The target is a cytidyltransferase-like domain-containing protein from unclassified Candidatus Peregrinibacteria.

Target sequence: MNKKILVMVFGTFDYLHAGHENLFRQARELGDEIIAVVAKDKTVKAIKGHSPDHSEKERIENLKATGWADQIVLGHHKDRTKAIKEFKPDVIALGYDQFAFTYRLEKLLMDIHLNTKIVRLKPYRPDIYKSSILREKLIEESARVNV

Starting nanobody, numbered sequentially along the chain: EVQLVESGGGLVQAGDSLRLSCTASGRISSNYSMAWFRQAPGKEREFVSVIDRIFGYIDYADSVRGRFSISADSAKNTVYLQMNSLKPEDTAVYYCAVFEFERLRPDVYINKKIHWGQGTQVTVSS

Backbone model:
Amino acid sequence: MNKKILVMVFGTFDYLHAGHENLFRQARELGDEIIAVVAKDKTVKAIKGHSPDHSEKERIENLKATGWADQIVLGHHKDRTKAIKEFKPDVIALGYDQFAFTYRLEKLLMDIHLNTKIVRLKPYRPDIYKSSILREKLIEESARVNV
Amino acid sequence: EVQLVESGGGLVQAGDSLRLSCTASGRISSNYSMAWFRQAPGKEREFVSVIDRIFGYIDYADSVRGRFSISADSAKNTVYLQMNSLKPEDTAVYYCAVFEFERLRPDVYINKKIHWGQGTQVTVSS
Repeated sequence: MNKKILVMVFGTFDYLHAGHENLFRQARELGDEIIAVVAKDKTVKAIKGHSPDHSEKERIENLKATGWADQIVLGHHKDRTKAIKEFKPDVIALGYDQFAFTYRLEKLLMDIHLNTKIVRLKPYRPDIYKSSILREKLIEESARVNV
Repeated sequence: EVQLVESGGGLVQAGDSLRLSCTASGRISSNYSMAWFRQAPGKEREFVSVIDRIFGYIDYADSVRGRFSISADSAKNTVYLQMNSLKPEDTAVYYCAVFEFERLRPDVYINKKIHWGQGTQVTVSS
């Protein structure tokens, strides 16, 4: 049993917090090595309509300082899946809020014949590390299920 | 095998509201979430909203947050998208999606399959 399981995670990682720490803790349980793919400033602006508060270089340096990942690489703007082709991870671990990326990943993995598993990560304190709107919607959903 | 039937699309004016619905039929595992995506002409399909039955949360794309509301009726296997304060930029084909997951062990779920509806056109004139 000599194969190391390679886990890949994606994110902006602009303001590191307990939710990010929990994300990496979950990823560590899925494999032996973690590669974090940090989104370029340009990519974040294209998706969210504004640049992150920290530059991509700063975000990589801040993440390095935590020791949470074994490798940290800068993502690609035009082909955000290029890191997957390069590193061929065994597991891609996605945050609970990355549904849009899931759609694109399923197509890619089929096209390039990788057996990579896409794993959903459990949310960590989404009532604290997400807006109060998410908390209200979770309460509303629970009430409707009990009808 | 799994079929999704969307309804509620149409032509409306800016500022109007619409309510989309999507009913799932066929055999679906107990580990799934329901979501709405949309695709405008010449653009890639983009995430709109999800109601997650695995971990119990709701989320929205930033462009619709505060205007759109997702809800579900589990007894009818139906998800709804209430769209308020519609803008011309919301014009798109709206797709219902069911994300099926496989539970490998407690708190570890992998993506299994995404089922898509045929889409319903929403057009918002100015």

All structures and binding outcomes here are computed predictions, not measurements.

## Mutant 1: R53K, I110F

Binder R53, in CDR2, has no stable target contact, while I110, in CDR3, packs against target I118 and V119. With R53K and I110F, the target is predicted to find the binder an essentially unchanged partner. K53 also stays unengaged, and F110 retains only V119. The larger ring brings no evident advantage, and the starting design remains the incumbent.

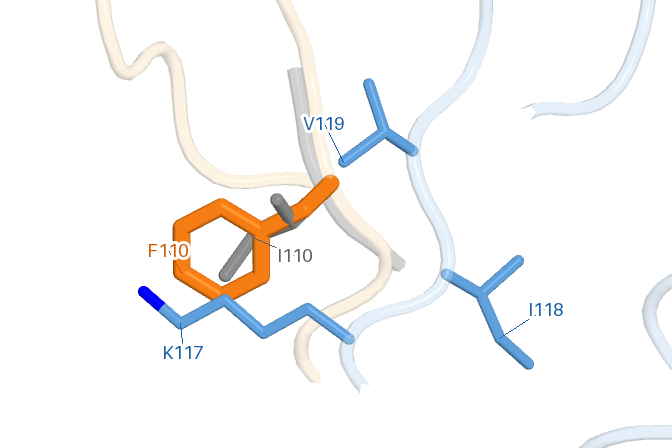
I110F beside target K117, I118 and V119, with the old side chain gray, the new one orange and target residues blue. The close-ups each come from a single predicted structure, whose polar contacts are dashed; the description keeps to bonds found in a majority of the models.

## Mutant 2: F99Y, F101L, I114L

In CDR3, binder F99 contacts target F99 and T102, F101 contacts target F99 and R120, and I114 contacts target E106. The model estimates that the three substitutions diminish binding. Y99 adds a hydrogen bond to the backbone of target Y103, but L101 and L114 only graze the target. Lost packing may outweigh the new bond, and the incumbent stays.

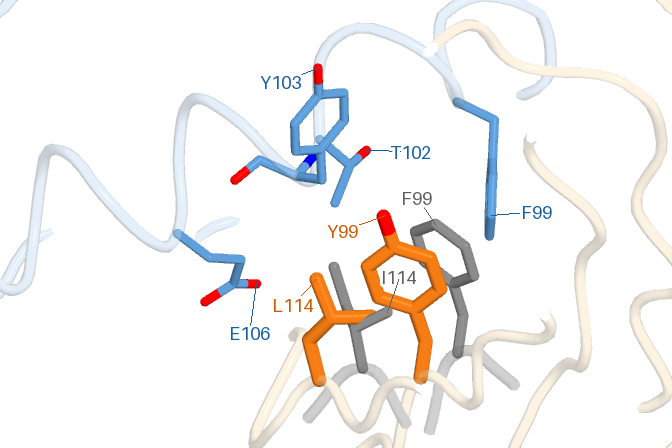
F99Y and I114L near target F99, T102, Y103 and E106.

## Mutant 3: D52E, Y57D

In CDR2, D52 forms a salt bridge with target R120. Y57 packs against target Y96 and hydrogen-bonds to its backbone and to R120. The pair is a large predicted regression from the incumbent, with no reliable pose. Lengthening one acid may misalign the salt bridge, while the other puts negative charge near target D97.

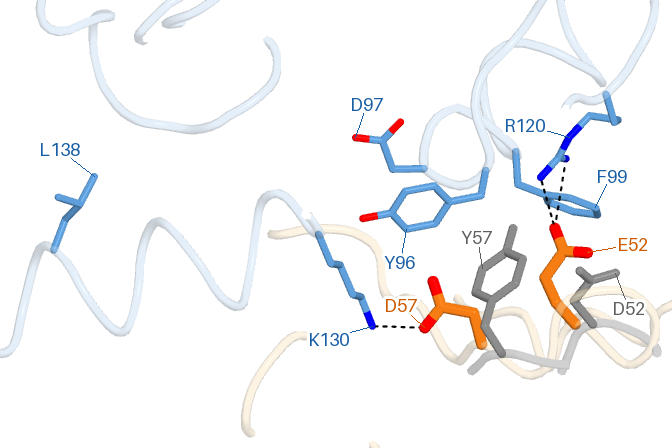
Y57D and D52E with target Y96, D97, F99 and R120.

## Mutant 4: D107G, V108H

In CDR3, D107 forms a salt bridge with target K122, and V108 rests against target L30. Together the substitutions make predicted binding stronger. G107 trades the salt bridge for a main-chain hydrogen bond with K122. H108 hydrogen-bonds to target Q26 and packs against Q26, L30, V119 and L121. Glycine's flexibility may let the loop settle while histidine fills a partly polar site, though their contributions cannot be separated. This mutant becomes the incumbent.

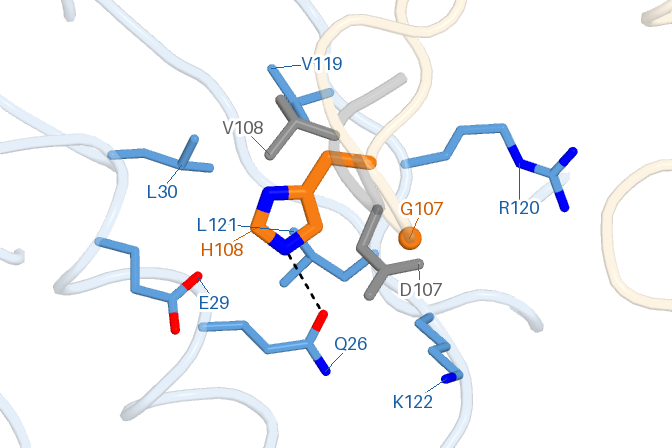
V108H and D107G among target Q26, L30, V119, L121 and K122.

## Mutant 5: F55Y, Y57H, F99H

Binder F55, in CDR2, lies against target Y96 and R120 through P123. Y57 contacts target Y96 and D97, and binder F99 contacts target F99 and Y103. This variant is predicted to perform far worse than the incumbent. Y55 loses L121, H57 lacks the tyrosine's bond to the Y96 backbone, and H99 has no lasting contact. A smaller, polar ring at 99 plausibly suits the target's aromatic patch poorly.

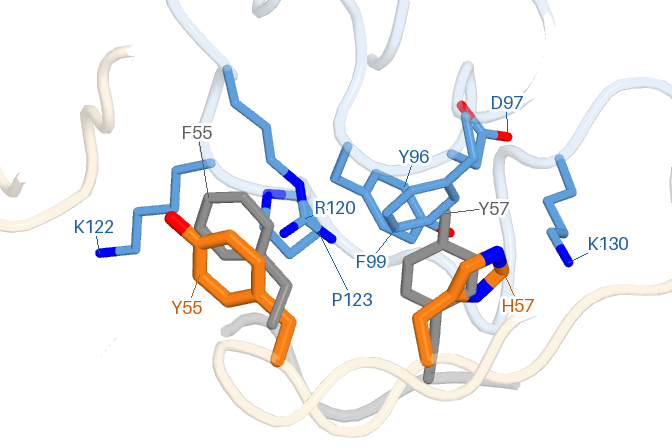
F55Y and Y57H near target Y96, D97, R120, K122 and P123.

## Mutant 6: S33T, F55M, G107T

S33, in CDR1, only brushes target F99 and R120. F55 covers target Y96 and R120 through P123, and G107 bonds to the backbone of target K122. On this prediction, the substitutions would make binding much weaker. T33 reaches target F99, but M55 keeps only Y96 and R120, T107 loses the backbone bond, and H108 loses its bond to Q26. Removing the flat ring and stiffening CDR3 could both contribute.

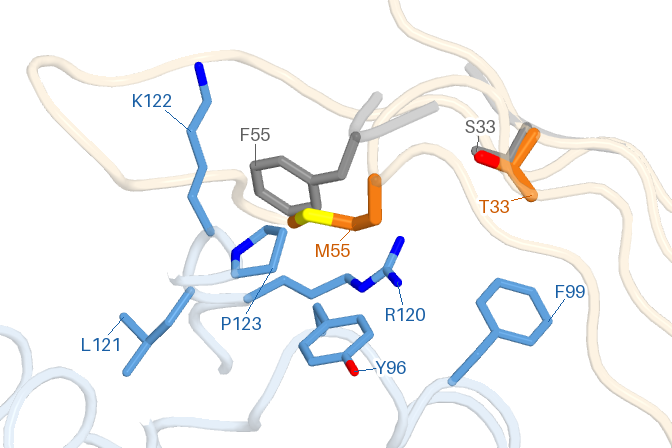
F55M and S33T with target Y96, F99 and R120 through P123.

## Mutant 7: Y57W, Y109N

Y57 contacts target Y96 and D97, and Y109, in CDR3, pairs its backbone with that of target R120. With both replaced, the target is expected to find a far looser partner, and no dependable pose emerges. Tryptophan may be too broad at 57, or asparagine may support the loop poorly. The incumbent is retained.

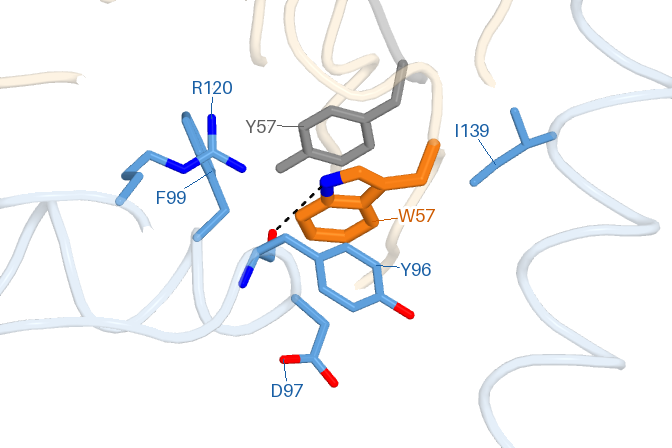
Y57W near target Y96, D97, F99 and R120.

## Mutant 8: F101W

Binder F101 packs against target F99 and R120. The model estimates that F101W boosts binding. W101 keeps both contacts and adds target T102, although binder N111 loses its packing on I118. The broader indole probably covers more of this surface, consistent with leucine's sparse contact in mutant 2. F101W joins the incumbent.

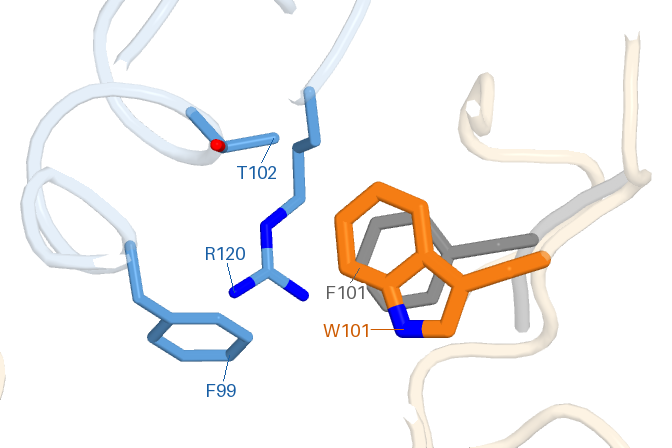
F101W against target F99, T102 and R120.

## Mutant 9: S33W

Binder S33 sits at the edge of contact with target F99 and R120. S33W is a large computed regression from the incumbent. W33 reaches target F99 and T102, but binder F37 and W101 both lose target F99, and H108 loses V119. The added bulk appears to displace existing packing.

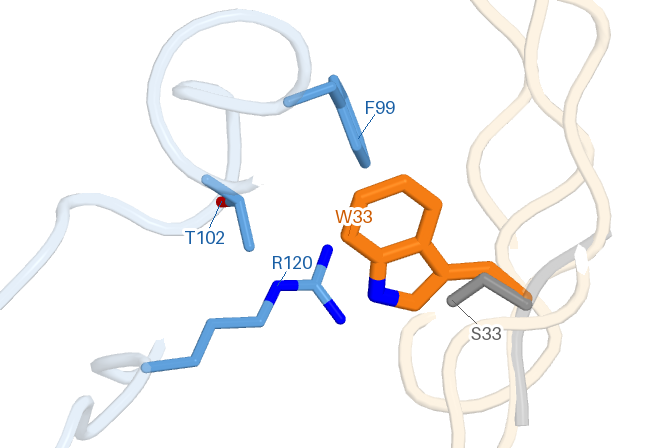
S33W near target F99, T102 and R120, with the old binder laid onto the new pose.

## Mutant 10: F55L, Y57R, G107R

F55 spans target Y96 and R120 through P123, Y57 contacts target Y96 and D97, and G107 bonds to the backbone of target K122. The substitutions make predicted binding far weaker, and the pose is uncertain. Two rings are lost and an arginine arrives beside the positive K122, but no single cause can be assigned.

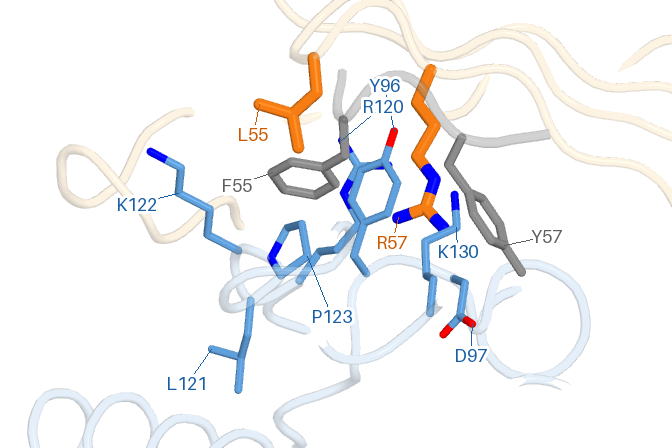
F55L and Y57R with target Y96, D97 and R120 through P123.

## Mutant 11: F55Y, H108V

F55 retains its broad contact around target R120, while H108 hydrogen-bonds to target Q26 and packs against V119 and L121. This variant is modelled as performing far worse than the incumbent. Y55 gives up L121, and V108 only skims L30, V119 and R120. Valine is short and cannot bond to Q26, a plausible cause, though it is not tested alone.

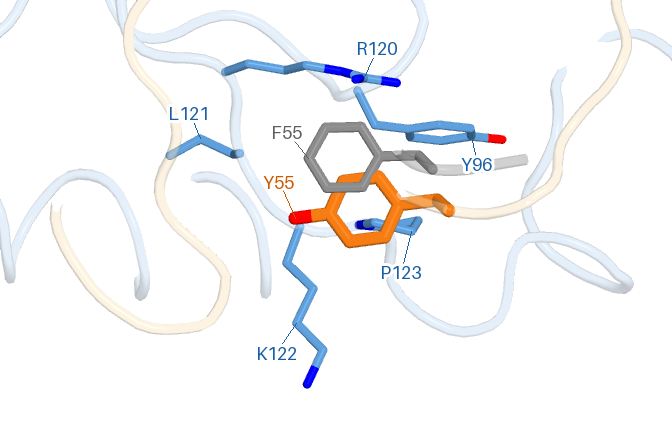
F55Y beside target Y96 and R120 through P123.

## Mutant 12: S33Y, F55Y

S33 lightly touches target F99 and R120, and F55 packs along target Y96 and R120 through P123. On this prediction, the two tyrosines would make binding much weaker, with no well-defined pose. Crowding at 33 would agree with the S33W result, although F55Y may contribute.

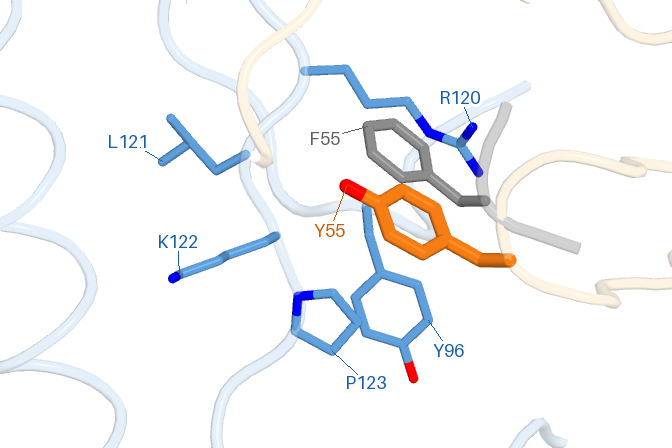
F55Y with target Y96, R120, L121, K122 and P123.

## Mutant 13: D52R, Y109F

D52 pairs with the charge of target R120, and Y109 with its backbone. With D52R and Y109F, the target is predicted to find a far looser partner, and the binder cannot be placed reliably. Y109F removes only a hydroxyl, whereas D52R sets like charges together, making it the likelier cause.

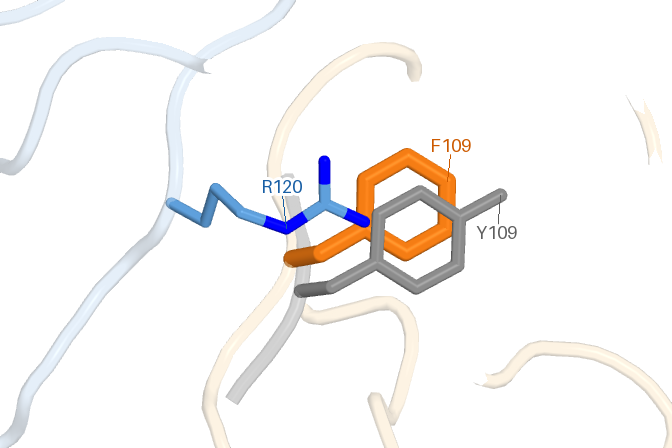
Y109F beside target R120.

## Mutant 14: Y32P, F55Y, N111L

Y32, in CDR1, has no persistent target contact. F55 covers target Y96 and R120 through P123, and N111, in CDR3, packs against target E106. The model estimates that the substitutions greatly boost binding, and this mutant becomes the incumbent.

P32 stays off the target, and Y55 again loses L121. L111 keeps E106 and restores both packing and a main-chain hydrogen bond with target I118. Binder D52 and Y57 gain target F99, while A35 and F37 lose it. Leucine may suit the nonpolar I118, and proline may stabilize CDR1, but neither is isolated. F55Y, present in three much poorer mutants, is evidently compatible with a favorable prediction.

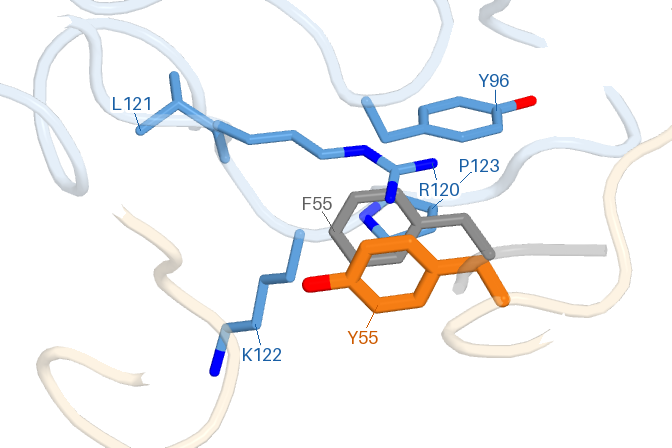
F55Y alongside target Y96 and R120 through P123.

## Mutant 15: Y57K

Binder Y57 packs against target Y96, D97 and F99. Y57K gives essentially no predicted change from the incumbent, which is kept. K57 retains Y96 and D97 but not F99. Its aliphatic stem may replace some ring packing, with its charge tolerated near the acidic D97. An aromatic residue is therefore dispensable in this background, and the earlier losses involving 57 may owe much to accompanying substitutions.

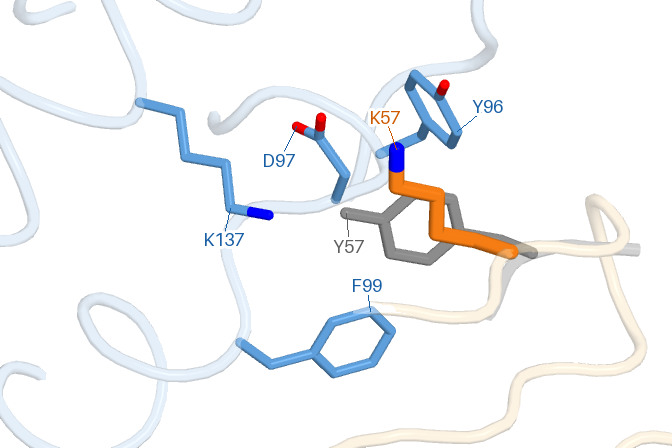
Y57K near target Y96, D97 and F99.

## Mutant 16: I114R

Binder I114 packs against target Y103 and E106. I114R makes predicted binding far weaker. R114 forms a salt bridge with E106 but loses Y103, and binder R105 loses its bond to the backbone of target E29. An exposed ion pair probably cannot replace isoleucine's close fit, which leucine also fails to reproduce in mutant 2.

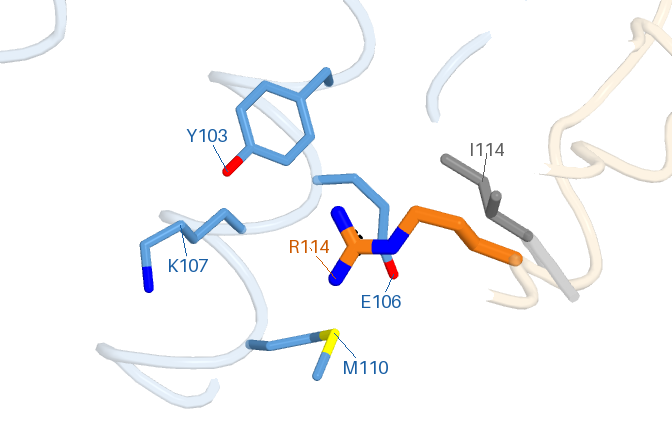
I114R with target Y103, E106, K107 and M110.

## Final design

The best design is mutant 14, carrying Y32P, F55Y, F101W, D107G, V108H and N111L. It is predicted to bind far better than the start, with a confidently modelled interface.

Final sequence: EVQLVESGGGLVQAGDSLRLSCTASGRISSNPSMAWFRQAPGKEREFVSVIDRIYGYIDYADSVRGRFSISADSAKNTVYLQMNSLKPEDTAVYYCAVFEWERLRPGHYILKKIHWGQGTQVTVSS

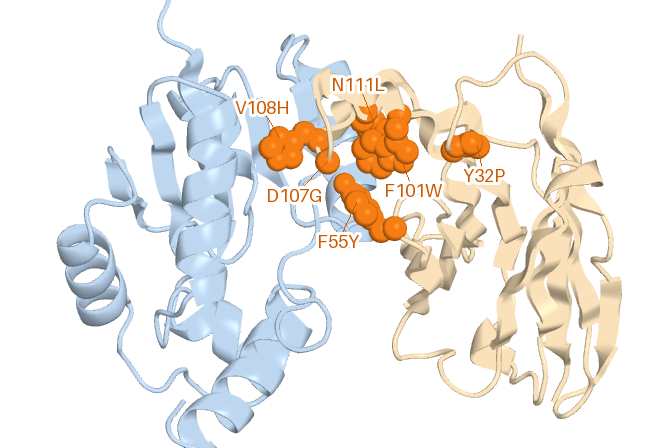
The final complex, with the target pale blue, the binder pale orange and side chains that differ from the start as orange spheres.

## What the target wants

The predictions favor nonpolar cover over target F99 and Y103. Binder F47, V50, F99 and W101 surround target F99, while F37, R45, I114 and W116 meet Y103. Tryptophan at 101 is the one gain shown by a substitution made alone.

Along target I118 through K122, they favor main-chain hydrogen bonds from binder L111, Y109 and G107, with H108 reaching target Q26. Aspartate at 52 complements target R120, and an aromatic ring at 55 covers Y96, K122 and P123. These preferences rest on combined substitutions and are less certain, as is the value of P32.

Lysine is tolerated at 57, as are K53 and F110 together. The predictions disfavor bulk at 33 and arginine at 114. They also argue, less directly, against positive charge at 52, smaller residues at 99, 101 or 108, and threonine or arginine at 107. A new hydrogen bond or salt bridge appears to be a poor trade when it costs established packing.